# A nanobody against a Streptomyces toluene-4-monooxygenase system B family protein

An aspartate on a target loop stands out at this site, with a cluster of polar nanobody side chains gathered around it. Nearby are a strand that hydrogen-bonds to the backbone of CDR3, a helix bearing alanines and a glutamate, and a loop with a proline and a lysine. The target is a toluene-4-monooxygenase system B family protein from Streptomyces, possibly just one domain of it. All structures and changes in binding here are predicted, and none is measured.

Target sequence: MSAIFIRAVFDGDLMVRLIPIDDTDSVASVAEAIAHQAVGTMVFPQDRPIGVWHDENLLDPKDTVGAVGIAPMDVLRVAYV

Starting nanobody (VHH): EVQLQASGGGLVQAGGSLRLSCAASGRTSSIDTMAWFRQAPGKEREFVTAIHLVLDTTSYTDSVKGRFTISRDNAKNTVYLEMNSLKPEDTAVYYCATTTGFFLGITRKEENYNYWGQGTQVTVSS

Numbering runs sequentially along each chain, with no antibody scheme. Substitutions are always in the binder, and each variant is built on and compared with the incumbent, the best design so far.

## CDR1, CDR2 and the target helix

The first variant is I31->E, at a CDR1 isoleucine that only grazes target K62. Once it is made, the predicted interaction with the target is preserved at about the incumbent's level. The glutamate finds no steady partner, although binder F103 picks up contact with target D47. An acid near a lysine might suggest a salt bridge, but this one seems too peripheral to form it. The starting design stays.

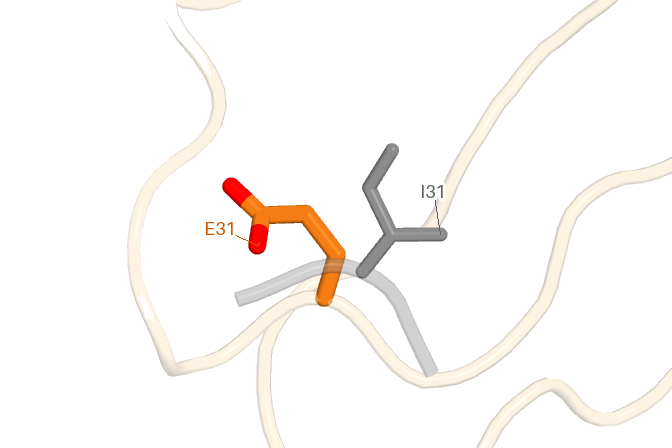
I31->E has no target residue near enough to draw; in the close-ups, the old side chain is gray, the new one orange and the target blue. Each close-up shows one of several predicted models, with close polar atoms joined by dashes; the text counts only contacts that most of the models share.

L55->M changes a CDR2 leucine that rests against A28 and E32 of the target helix. For this variant, binding is expected to stay level with the incumbent. Methionine touches the same residues, so one hydrophobic side chain apparently stands in for the other here. The leucine is kept.

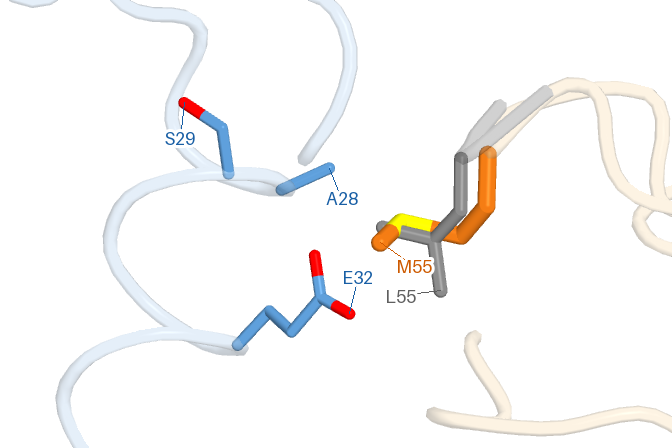
L55->M beside target A28, S29 and E32.

Next comes T28->W + F102->L + N112->R. Binder T28 brushes target K62, and N112 hydrogen-bonds to target D47. F102 lies against target A28, I50 and P61, and its backbone hydrogen-bonds to that of I50. Due to these substitutions, the predicted interaction is severely undermined. No reliable binding pose emerges, so there are no new contacts to read. Losing the ring at 102 is a plausible cause, but either bulky newcomer could also be responsible. All three are dropped.

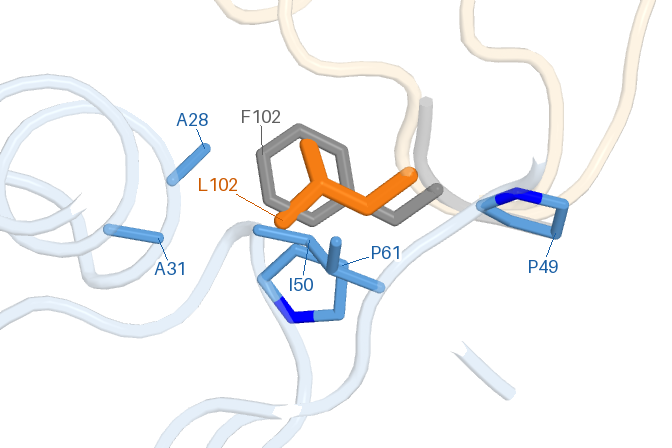
F102->L with target A28, A31, P49, I50 and P61.

S30->G removes a CDR1 side chain that has only a glancing contact with target K62. Once it is made, the modelled interaction is essentially unchanged. Glycine makes no steady contact, which suggests that the serine contributes little. The incumbent stands.

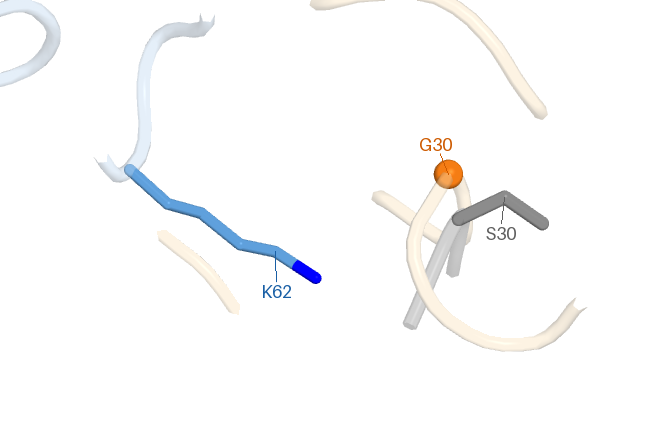
S30->G near target K62.

## The surface around target I50 and P61

D32->P + V54->I + F102->Y spans all three CDRs. Binder D32 has no steady target contact, V54 leans on target K62, and F102 covers target A28, I50 and P61. With this variant, binding is expected to increase relative to the incumbent.

Y102 keeps the ring contacts and the backbone bond to I50, and adds a hydrogen bond to target E32. The longer I54 reaches target A28 and P61 as well as K62, while binder P32 stays off the target. Binder L55 also gains target S29, and L104 gains target E32 and Y80. A hydroxyl paired with a carboxylate and fuller hydrophobic packing could both help, but this variant cannot divide the credit. It becomes the incumbent, with all three substitutions.

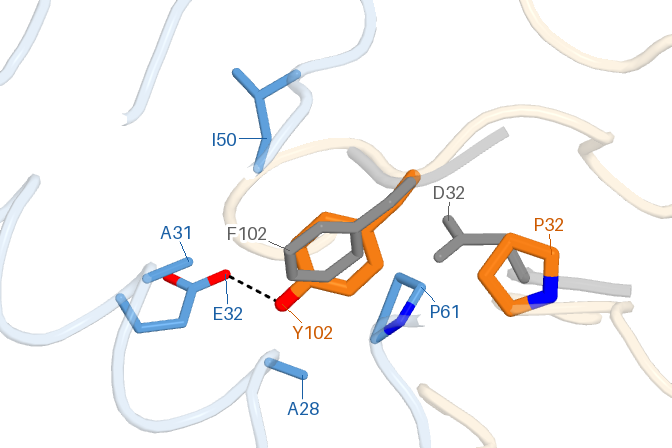
F102->Y and D32->P with target A28, A31, E32, I50 and P61.

G101->E adds a side chain where CDR3 just skims target P49. Due to this substitution, the predicted interaction is neither reinforced nor weakened. The glutamate settles against P49, while binder S29 loses its backbone hydrogen bond to target K62. The gain and the loss may offset each other, and glycine stays.

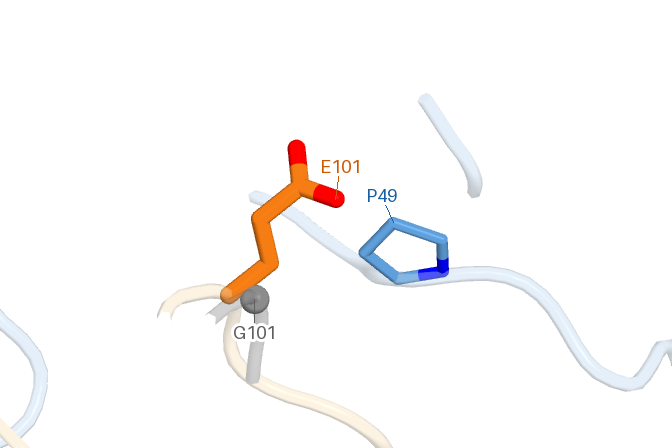
G101->E beside target P49.

In S29->D + S30->R + Y102->H, binder S29 starts with that backbone bond to target K62, which S30 touches lightly. Y102 has its ring against target A28, I50 and P61 and its hydroxyl on target E32. Once these substitutions are made, the predicted interaction is badly undermined. The complex cannot be modelled with confidence. Histidine is shorter and more polar than tyrosine, and an arginine near K62 could be repelled, but neither explanation is tested separately. The incumbent is retained.

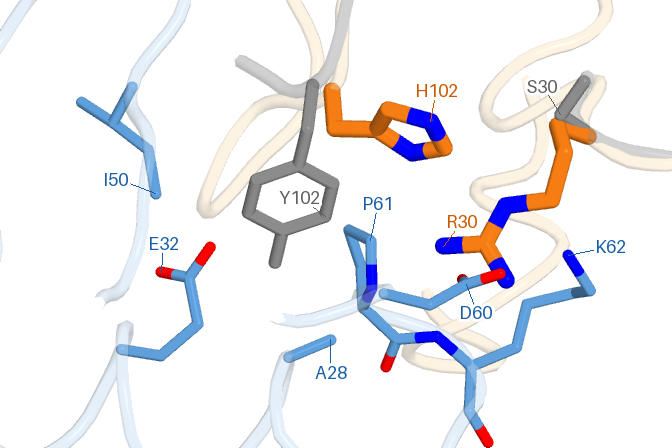
Y102->H and S30->R, laid onto the earlier design's pose, with target A28, E32, I50, D60, P61 and K62.

## The helix face and the loop at target D47

L55->M is now tried in the background containing P32, I54 and Y102, where the leucine contacts target A28, S29 and E32. For this variant, binding is expected to rise above the incumbent's. Methionine touches A28 and E32 but no longer S29. Binder I54 loses target A28, and binder G105 loses a backbone hydrogen bond to target E32.

These contacts do not explain the gain. A flexible, unbranched chain may fit the helix better with these neighbours, since the same substitution made no difference in the starting design. M55 is carried forward.

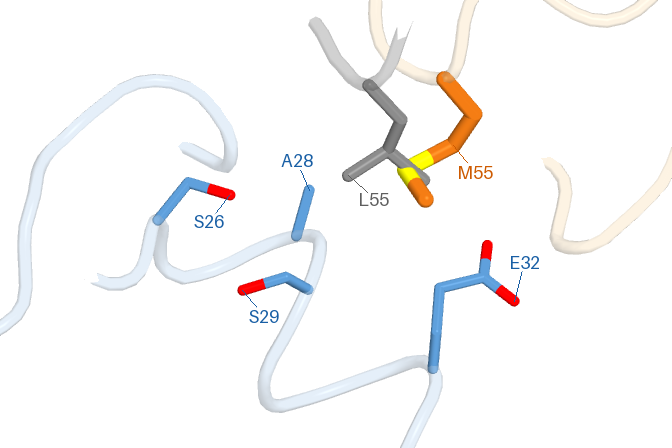
L55->M with target S26, A28, S29 and E32.

K109->G removes a CDR3 lysine that lies along target D47 and forms a salt bridge with it. Due to this substitution, the predicted interaction is undermined. Glycine hardly reaches D47, and binder E111 now sits close to that aspartate. The likely cost is an attractive charge pair giving way to a repulsive one. The lysine stays.

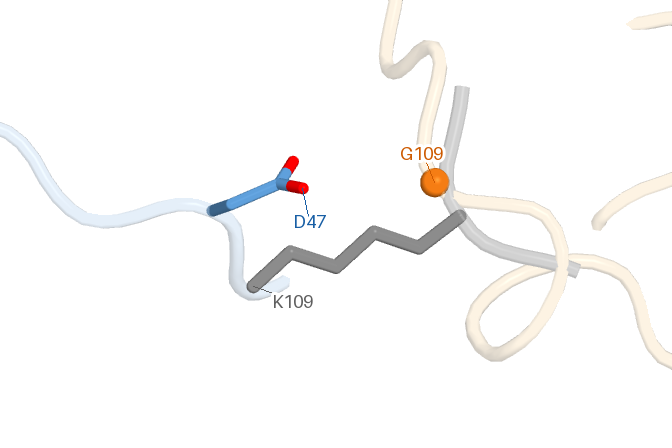
K109->G beside target D47.

G101->E is tested on the incumbent with M55, whose glycine still only brushes target P49. Once it is made, the modelled interaction is weakened. The glutamate again lies against P49, and no other contact changes to account for the drop. Since the substitution was neutral earlier, any penalty from the added charge or reduced backbone freedom seems to depend on context. It is not kept.

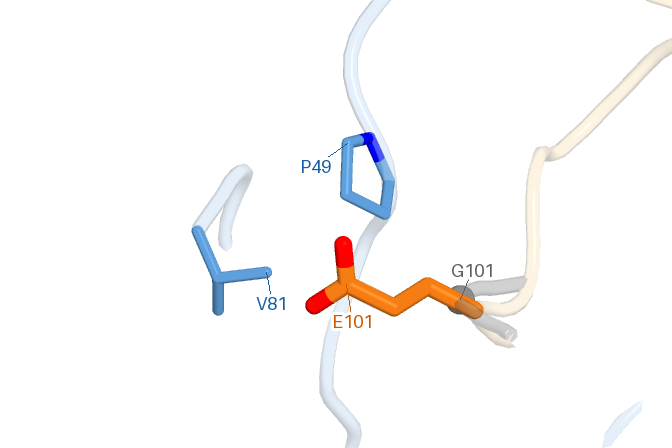
G101->E with target P49 and V81.

## The CDR3 aromatics and the edge at target K62

Y102->F removes just the hydroxyl, which bonds to target E32, from the ring lying against target A28, I50 and P61. For this variant, binding is expected to fall far below the incumbent's. Phenylalanine keeps the ring contacts and the backbone bond to I50, but the bond to E32 is gone. Binder L104 also gains target A31 and loses Y80.

This isolates the hydroxyl, at least in this background. It probably both satisfies the glutamate and helps position the neighbouring part of CDR3. Y102 remains.

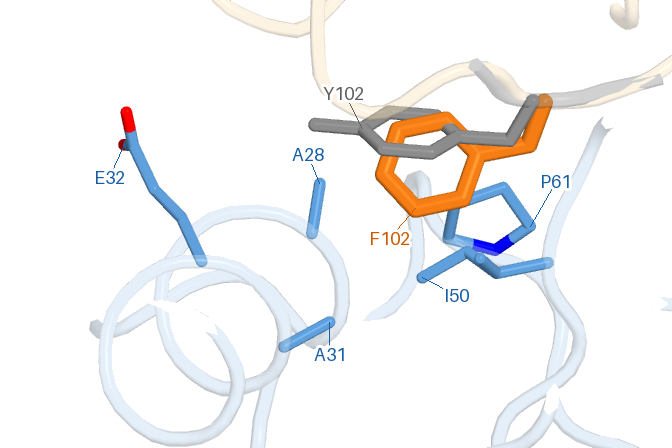
Y102->F with target A28, A31, E32, I50 and P61.

S29->D is tried alone, at the binder serine whose backbone hydrogen-bonds to target K62. Due to this substitution, the predicted interaction is essentially undisturbed. Aspartate keeps the bond, as one might expect for a main-chain contact, and forms no salt bridge. That makes it a less likely cause of the loss seen with S29->D + S30->R + Y102->H. The serine is kept.

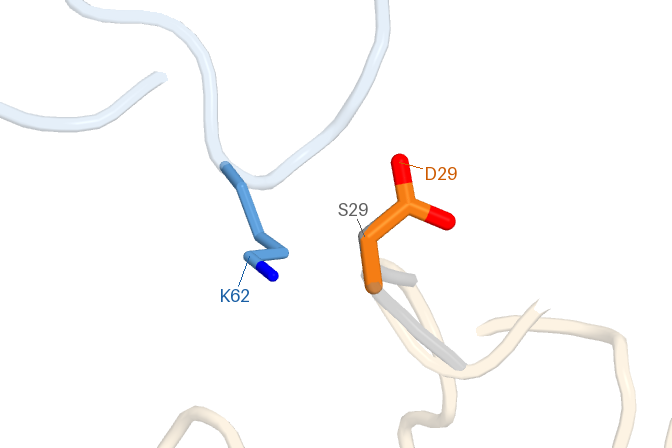
S29->D beside target K62.

F103->W enlarges the CDR3 ring that sits against target D47, R48 and P49. Once it is made, the predicted interaction is sharply undermined. No trustworthy pose is found, so the reason is uncertain. The larger indole may not fit against this loop without displacing the rest of CDR3. F103 stays.

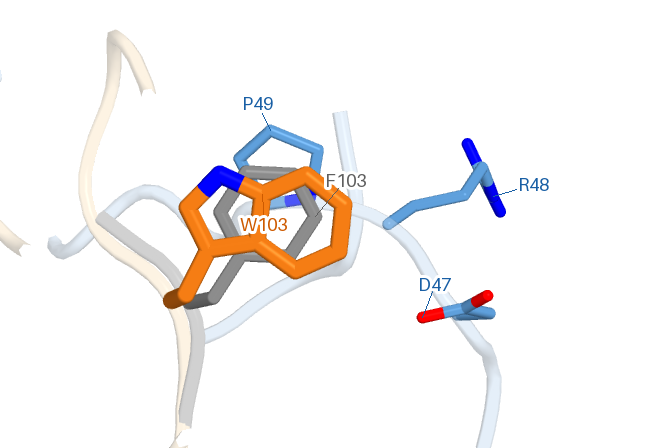
F103->W with target D47, R48 and P49.

## Around target E32 and P49

H52->N changes a CDR2 histidine that has no steady contact with the target. For this variant, binding is expected to increase over the incumbent. Asparagine itself only grazes target E32, but its neighbours gain contacts. Binder I54 regains target A28, Y102 now presses against E32 as well as bonding to it, and G105 recovers its backbone hydrogen bond to E32.

The benefit looks indirect, with a smaller residue perhaps letting CDR2 and CDR3 close in around the helix. The variant becomes the incumbent.

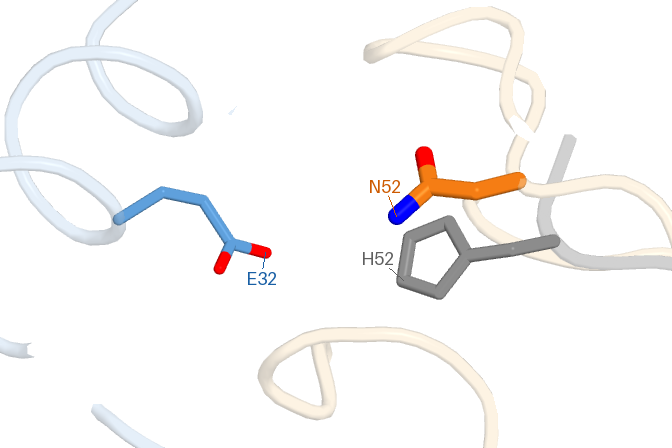
H52->N near target E32.

Y102->A strips away the side chain that contacts target A28, E32, I50 and P61 and hydrogen-bonds to E32. Due to this substitution, the predicted interaction is heavily undermined. The variant has no dependable pose. Alanine could in principle still make the backbone bond to I50, so the ring and hydroxyl are probably needed to hold the loop there. Tyrosine is retained.

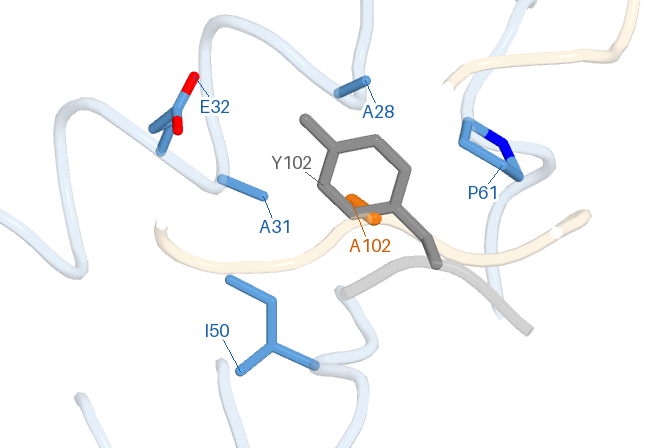
Y102->A with target A28, A31, E32, I50 and P61.

G101->E is tried with N52 in place, the glycine again making only slight contact with target P49. Once it is made, the modelled interaction is preserved much as in the incumbent. Glutamate rests against P49 as before. That added contact brings no predicted gain in any background tested, and glycine stays.

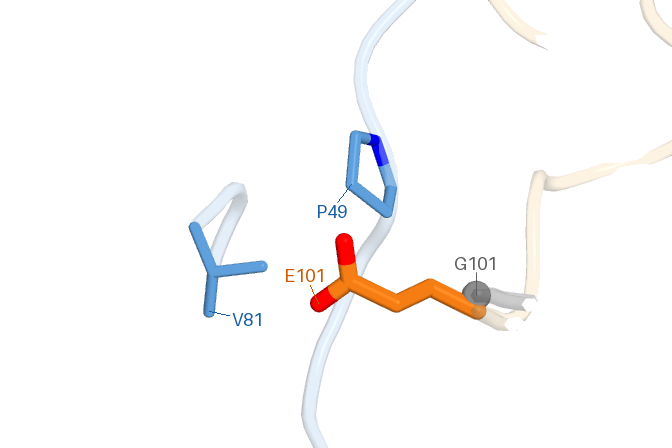
G101->E with target P49 and V81.

## What this target wants from a binder

The best design overall carries D32->P + H52->N + V54->I + L55->M + F102->Y. It is predicted to bind far better than the starting nanobody, and its interface is modelled with confidence.

Final sequence: EVQLQASGGGLVQAGGSLRLSCAASGRTSSIPTMAWFRQAPGKEREFVTAINLIMDTTSYTDSVKGRFTISRDNAKNTVYLEMNSLKPEDTAVYYCATTTGYFLGITRKEENYNYWGQGTQVTVSS

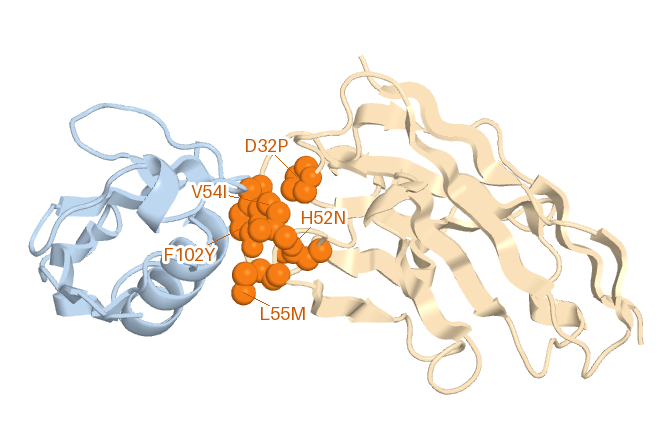
The whole final complex, with the target pale blue, the binder pale orange and the side chains that differ from the start as orange spheres.

Above all, the predictions favor tyrosine at binder position 102. Its ring covers target A28, I50 and P61, its hydroxyl bonds to target E32, and its backbone pairs with I50. Next to it, binder F103 lies against target D47 to P49, and binder G105 offers its backbone to E32. Binder L104, never varied, supplies a hydrophobic side chain against target F10, E32, A35, I50 and Y80. At target D47, the predictions favor the positive charge of binder K109, accompanied by hydrogen bonds from T107 and N112.

In CDR2, they favor a compact asparagine at 52 and, in the improved background, methionine at 55 against the helix. Isoleucine at 54 fits against target A28, P61 and K62, though neither it nor binder P32 is tested alone.

The substitutions to avoid, by these predictions, are those that remove the hydroxyl or ring at 102, enlarge 103 to tryptophan, or strip the lysine from 109. Glutamate at 101 is neutral at best, and the single substitutions tried at CDR1 positions 29 to 31 offer no predicted gain.